# Side-chain changes in a minibinder against methylglyoxal synthase

The starting design is a 64-residue minibinder that lays its second and third helices across a mostly helical surface of its target, methylglyoxal synthase.

Target sequence: MRIALIAHDETKPDLVEFARERRDLLKRVDLVATGSTGDRVAEATGLAVERVNSGPDGGDLMIGAAVADGTCDAVVFLRDPKTAQPHEPDITALSRICDVRNVPLATNRATADLVATGIAARADGDGNERHEHREDPGGGSDR

Starting binder: SLLERRDRILKEMGFPEDMREAFRKIYREMYENGSDEEALEEIFQFFMYQLKIYKEHKEKERNQ

Backbone model:
């Protein structure tokens, strides 16, 4: 099971706090993040976090590609709810990609807690969930 | 194909190969899962937005 961690600069502290408070769940799954977010989380928690490129170097694209090709099982993308950015292309596109692939997307802390709990429980129940073992891409067929 | 045309545009604009690979994976998957033309256009606009950010970032690095 693999969770992607994304935050804009304003919400990176919230994401770090989420990772700190849920370290017992997150240590049981694989983690991937953009470069600076991954650095902040790893430094604060000691968790192993795989990094893709930094945000300005296409890190969000690489997370979107991981969702699209079935190698990412959930996304936590904490955003600032006080800033009305309805045309923000990155969250709009990522939300669409996640919906097409039926991948959970959490954009706030309460949802992130539920997603992390569910993914960690699935990893424990399977006992061998190190990689995607599904044969179909998960595009909503017989699931 | 529209994917090949859009990928060629990104290459000509200097988009790095690793970012173009991510584009191709996303676009192909969205197309194969039956996304309509408006949804595919949204995905391409996201890539154009990321290209803009990438170019601005590289300009800033060059001016330092």
């Amino acid at each position: 099971m693999r969770i992607a961690l994304i935050a804009h600069d304003e919400t990176k502290p919230d994401l770090v706090e989420f990772a700190r408070e849920r370290r017992d769940l997150l240590k049981r799954v694989d983690l991937v993040a953009t470069g600076s977010t991954g650095d902040r989380v790893a430094e604060a928690t000691g968790l192993a976090v795989e990094r893709v490129n930094s945000g300005p170097d296409g890190g969000d694209l690489m997370i979107g590609a991981a969702v699209a090709d079935g190698t990412c099982d959930a996304v936590v993308f904490l955003r600032d709810p006080k800033t009305a950015q309805p045309h923000e292309p990155d969250i709009t596109a990522l939300s669409r990609i996640c919906d097409v692939r039926n991948v959970p997307l959490a954009t706030n802390r309460a949802t992130a807690d539920l997603v992390a709990t569910g993914i960690a429980a699935r990893a424990d129940g399977d006992g061998n969930e190190r990689h995607e073992h599904r044969e179909d891409p998960g595009g909503g067929s017989d699931r | 194909s529209l994917l090949e045309r859009r990928d060629r545009i990104l290459k000509e604009m200097g988009f790095p190969e690793d970012m173009r690979e991510a584009f191709r994976k996303i676009y192909r998957e969205m197309y194969e899962n039956g996304s309509d033309e408006e949804a595919l256009e949204e995905i391409f606009q996201f890539f154009m937005y990321q290209l803009k950010i990438y170019k601005e970032h590289k300009e800033k690095e060059r001016n330092q």

The binder covers a hydrophobic patch formed by target L61, A65, I97 and V100, bordered by the target's charged D57, D69, R96 and R101. None of these binders has been made or assayed; all structures and binding effects are computed. Each mutant is built on, and compared with, the running best, initially the starting design.

## I43→V

Problem: Binder I43, in helix 3, touches target A93 and I97. What does I43→V do?

Solution: Predicted binding is about the same, and the start remains the running best. The shorter valine makes no steady contact, suggesting that these contacts contribute little.

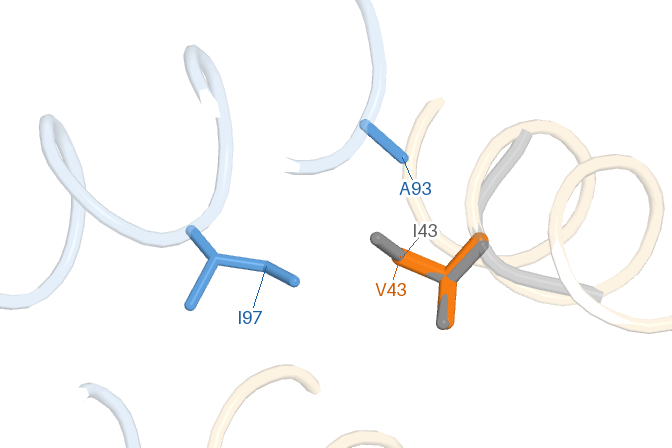
I43→V near target A93 and I97, with the old side chain gray, the new one orange and target residues blue. Each close-up shows one of several predicted models, with close polar atoms joined by dashes; the description keeps to bonds found in a majority of the models.

## M19→R and A39→I

Problem: Binder M19, in helix 2, lies against target D57, G58 and L61, while binder A39, in helix 3, meets target R96. How do M19→R and A39→I fare together?

Solution: The mutant is predicted to bind more weakly and is dropped. Arginine forms a salt bridge and a backbone hydrogen bond with target D57, and isoleucine still meets target R96. However, binder D18 loses its hydrogen bond to target N53, which may help offset those gains.

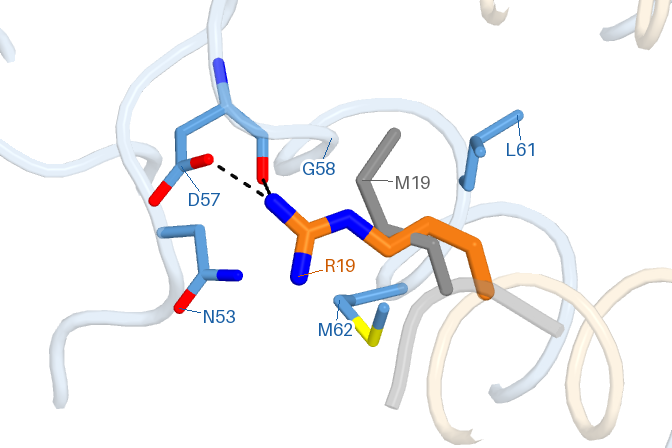
M19→R among target N53, D57, G58, L61 and M62.

## M30→K and Y49→V

Problem: Binder M30, in helix 2, nestles among target R96, I97 and V100, and binder Y49, in helix 3, touches target P89. What follows from M30→K with Y49→V?

Solution: This is a far poorer predicted binder, and neither change is kept. The mutant cannot be placed reliably on the target. A positive charge in a hydrophobic spot beside target R96 is a plausible cause, though the changes are not separated.

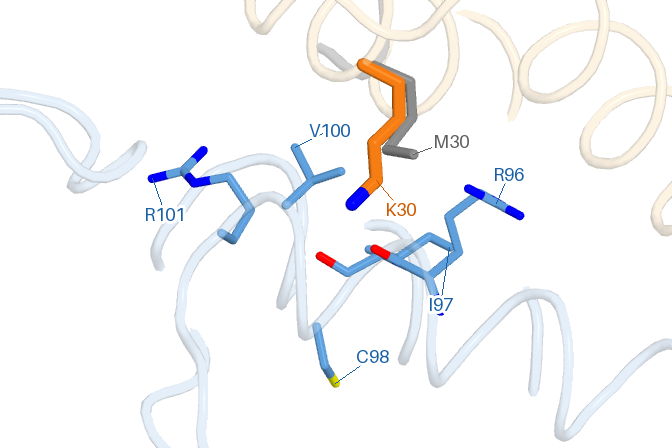
M30→K overlaid on the earlier design's pose, near target R96, I97, V100 and R101.

## I26→T

Problem: Binder I26, in helix 2, contacts target G64, A65 and I97. What is the effect of the smaller, more polar I26→T?

Solution: The modelled interaction holds about level, so isoleucine stays. Threonine touches target A68 and I97, its methyl group perhaps preserving enough nonpolar contact.

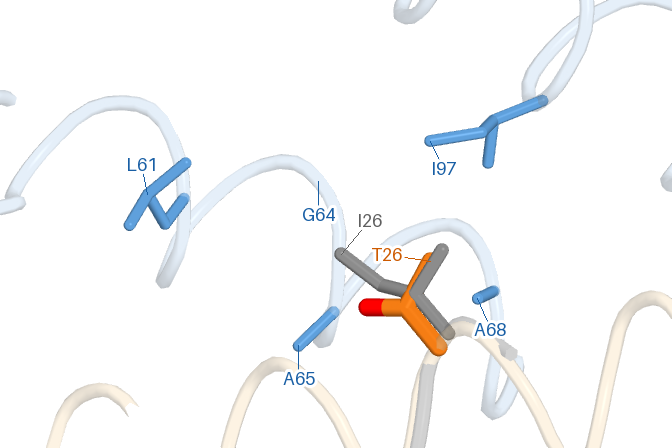
I26→T with target L61, G64, A65, A68 and I97.

## Y54→T

Problem: Binder Y54, in helix 3, only grazes target P56 and D57. How does Y54→T compare?

Solution: It underperforms in silico and is set aside. Threonine and binder Q50 both gain hydrogen bonds to the backbone of target P56, but binder D18 loses its bond to target N53, and binder A22 and I53 lose their hold on target L61 and P56. The new bonds apparently fail to repay those losses.

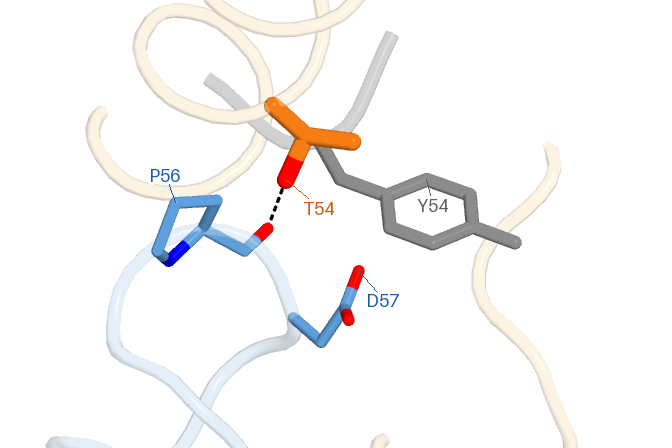
Y54→T beside target P56 and D57.

## K25→F

Problem: Binder K25, in helix 2, touches target A65 and forms a salt bridge with target D69. What happens with K25→F?

Solution: The modelled interaction gets weaker, so lysine remains. The ring rests against target A68 and D69, probably a poor exchange for a positive charge beside an acidic side chain.

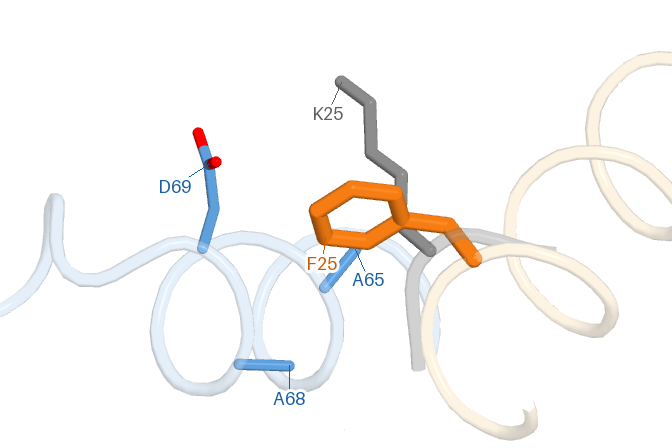
K25→F near target A65, A68 and D69.

## F15→Y and A22→I

Problem: Binder F15, in a loop, and A22, in helix 2, both contact target L61. What comes of F15→Y plus A22→I?

Solution: The pair is predicted to destabilize the complex and is discarded. Isoleucine keeps contact with target L61, but tyrosine only skims it. Binder D18 loses its contacts, and binder E61 approaches the like-charged target D57. Added bulk at either position may shift the binder.

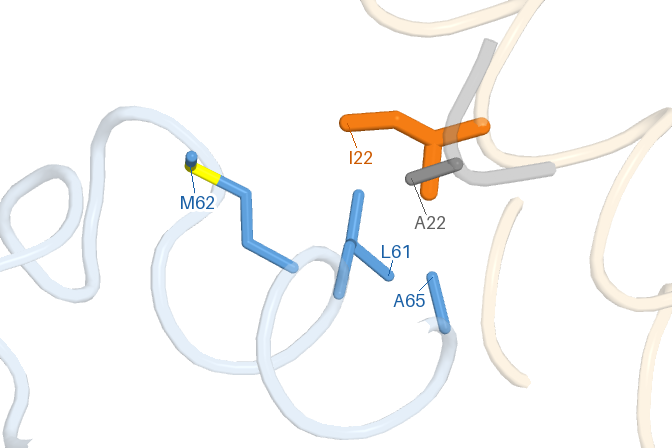
A22→I beside target L61, M62 and A65.

## F15→W and M19→E

Problem: Binder F15 and M19 share target L61, and the methionine also reaches target D57 and G58. What do F15→W and M19→E do?

Solution: Predicted binding is much weaker, and the running best stands. No trustworthy bound arrangement emerges. Glutamate may repel target D57, tryptophan may crowd target L61, or both.

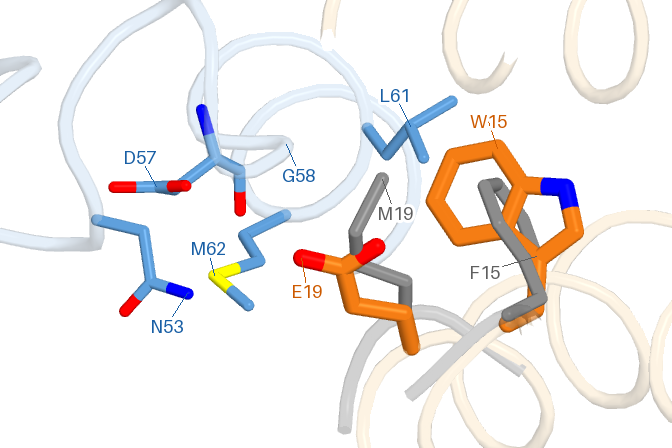
M19→E and F15→W overlaid on the earlier design's pose, near target N53, D57, G58, L61 and M62.

## H57→Y

Problem: Binder H57, late in helix 3, leans on target P56. How does H57→Y fare?

Solution: The mutant is a poorer predicted binder, so histidine stays. Tyrosine touches both target P56 and D57, and the contacts do not explain the decline.

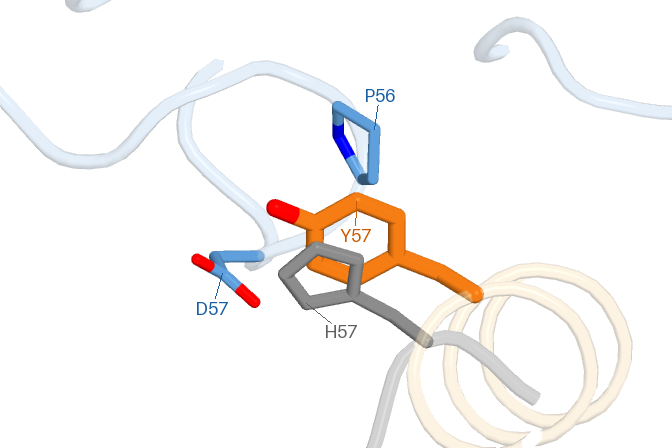
H57→Y with target P56 and D57.

## Y49→A

Problem: Binder Y49 rests on target P89. What happens when Y49→A removes its ring?

Solution: The mutant performs about equally in silico and is not adopted. Alanine hardly reaches target P89, so the ring appears dispensable.

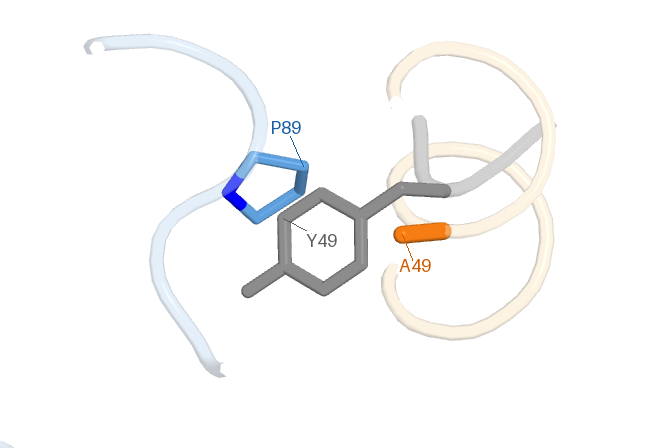
Y49→A beside target P89.

## A39→I

Problem: Binder A39 sits against target R96. What does A39→I do alone?

Solution: Predicted binding scarcely moves, and alanine stays. Isoleucine makes the same contact, which points to M19→R as the likelier liability in the earlier pair.

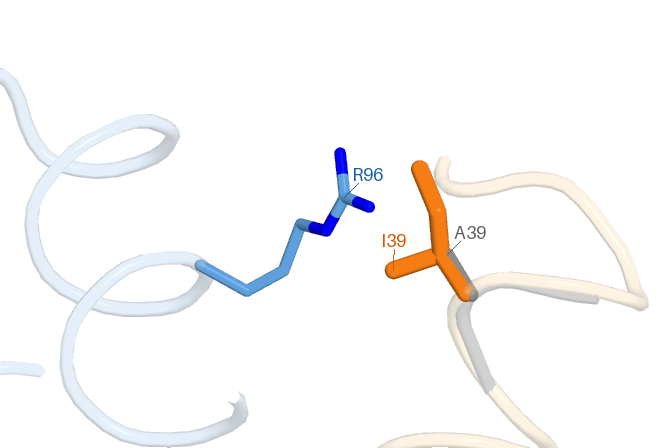
A39→I next to target R96.

## E29→M and Y49→S

Problem: Binder E29, in helix 2, touches target A68 and forms a salt bridge with target R101, while binder Y49 meets target P89. What results from E29→M with Y49→S?

Solution: The mutant is predicted to bind more tightly and becomes the running best. Methionine gives up the salt bridge but contacts target A68, V100 and R101, while serine only brushes target P89. Wider hydrophobic coverage is a plausible reason, although neither change is tried alone.

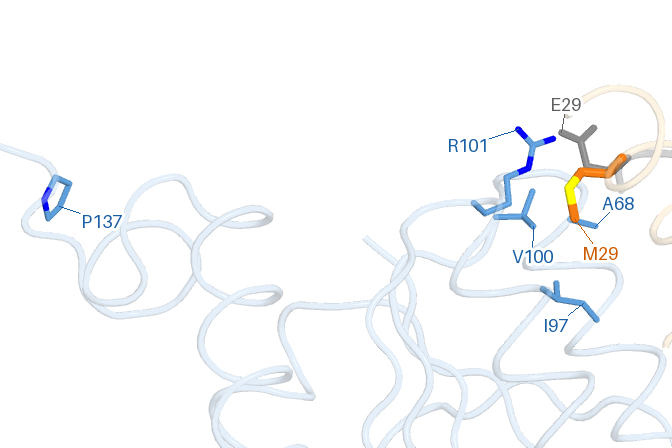
E29→M among target A68, I97, V100 and R101.

## S49→T

Problem: Binder S49 has only glancing contact with target P89. Does the extra methyl group of S49→T matter?

Solution: The modelled interaction is essentially unchanged, and serine remains. Threonine's contact is just as faint, consistent with a tolerant edge position.

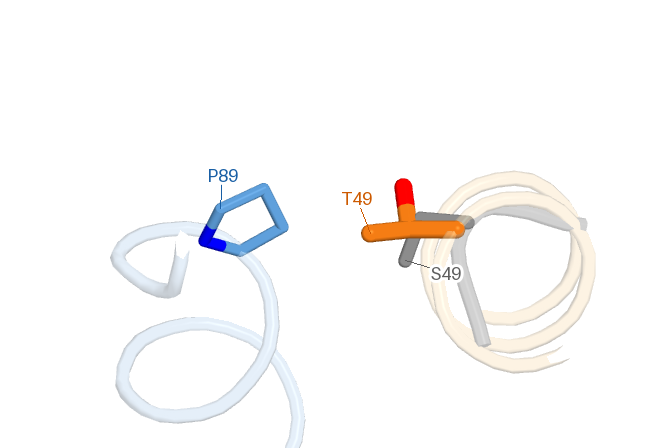
S49→T near target P89.

## K25→R and E42→Q

Problem: Binder K25 forms a salt bridge with target D69, as binder E42, in helix 3, does with target R96. What about K25→R with E42→Q?

Solution: The mutant roughly ties the running best in silico and is not kept. Arginine retains the bridge to target D69, and glutamine hydrogen-bonds to target R96, so both target charges seem adequately partnered.

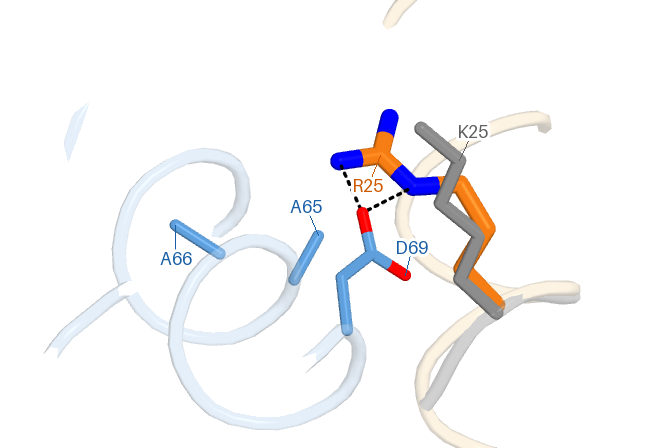
K25→R with target A65, A66 and D69.

## I43→L

Problem: Binder I43 still contacts target A93 and I97. What does the different branching of I43→L bring?

Solution: Predicted affinity is similar, leaving the running best in place. Like valine, leucine has no lasting contact with the target, again suggesting a minor role for this position.

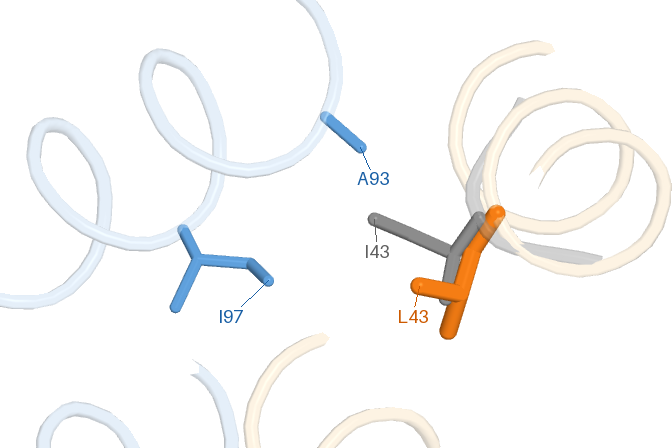
I43→L near target A93 and I97.

## F15→M

Problem: Binder F15 sets its ring against target L61. How does F15→M compare?

Solution: The modelled interaction gets much stronger, and this mutant becomes the running best. Methionine only grazes target L61, so the contacts do not account for the gain. A slimmer, flexible side chain may let the binder settle more comfortably.

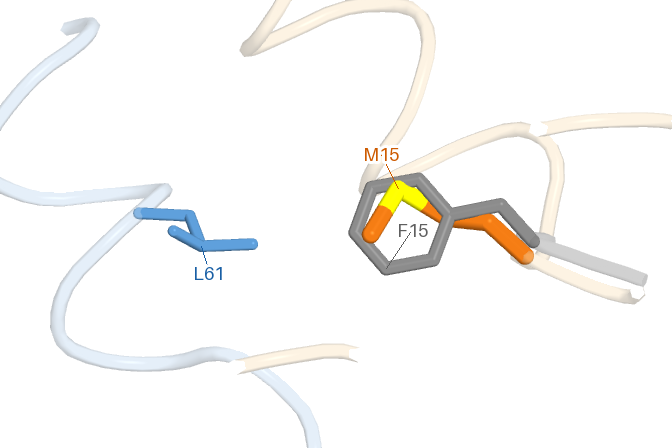
F15→M beside target L61.

## S35→A

Problem: Binder S35, in the loop between helices 2 and 3, just reaches target V100. What does S35→A do?

Solution: It makes no appreciable difference to predicted binding and is not carried forward. Alanine has no consistent target contact, so this position is probably peripheral.

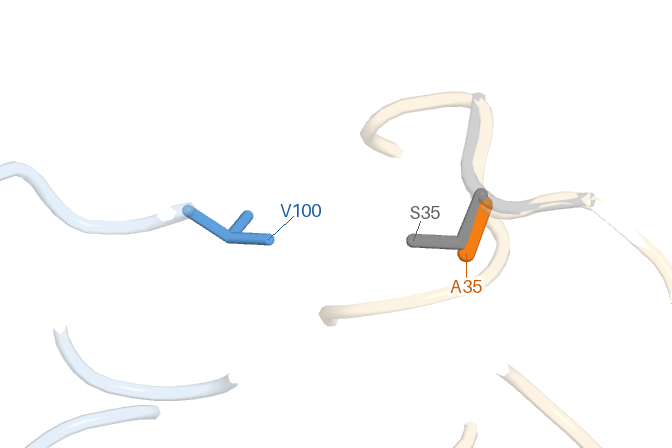
S35→A near target V100.

## K25→H and I53→L

Problem: Binder K25 pairs its charge with target D69, and binder I53, in helix 3, lies on target P56. What follows from K25→H and I53→L?

Solution: Together they underperform in silico and are dropped. Histidine, usually uncharged, replaces the salt bridge with a hydrogen bond, and leucine largely loses touch with target P56. Either loss could be responsible.

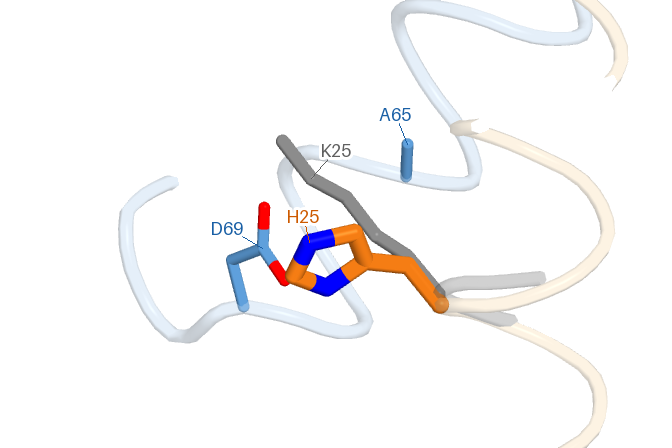
K25→H with target A65 and D69.

## F47→A

Problem: Binder F47, in helix 3, contacts target L61. What happens when F47→A trims it to a methyl group?

Solution: The change is predicted to stabilize the complex and joins the running best. Alanine scarcely reaches target L61, and binder M19 and Q50 also lose that contact. In exchange, binder I26 gains target L61 and binder A22 gains target M62, suggesting that removing the ring lets the middle of helix 2 sit closer.

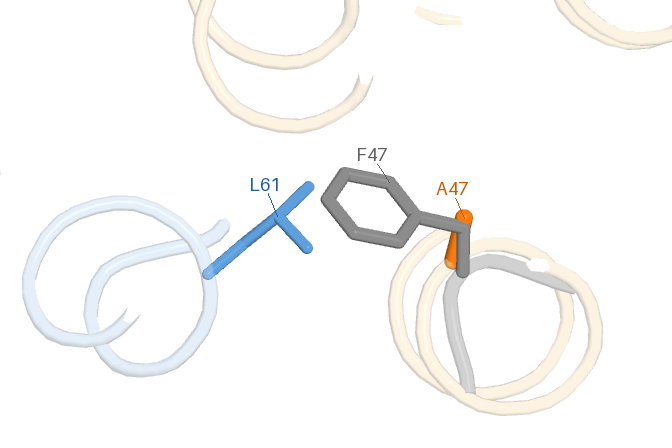
F47→A beside target L61.

## The resulting design

The overall best carries F15→M, E29→M, F47→A and Y49→S. It is a far better predicted binder than the start, with a confidently modelled interface.

Final binder: SLLERRDRILKEMGMPEDMREAFRKIYRMMYENGSDEEALEEIFQFAMSQLKIYKEHKEKERNQ

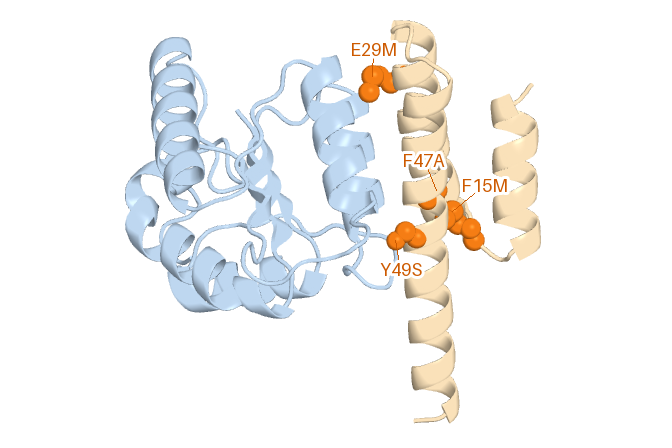
The final complex, with the target pale blue, the binder pale orange and side chains that differ from the start as orange spheres.

## What this target wants from a binder

The predictions favor a hydrophobic center that leaves room around target L61. Binder A22, I26 and F46 cover that leucine, while binder M29 and M30 cover the patch around target V100. Binder F46 is never varied, so its role rests on contacts alone. Methionine at binder position 15 and alanine at 47 are both preferred to phenylalanine.

At the rim, the models favor lysine or arginine at binder position 25, facing target D69, and accept glutamate or glutamine at 42, facing target R96. They also favor keeping binder M19, I53, Y54 and H57 along the target loop around P56 and D57. The hydrogen bond from binder D18 to target N53 looks worth preserving, since several poorer predicted binders lose it. Binder positions 35, 39, 43 and 49 tolerate the single changes tried, and 26 accepts threonine.

The predictions argue against removing the positive charge at binder position 25. With less certainty, because the changes come in pairs, they also disfavor charges at 19 or 30 and added bulk at 15 or 22. An extra hydrogen bond or contact is no guarantee of tighter predicted binding, and near target L61 a smaller side chain can serve better.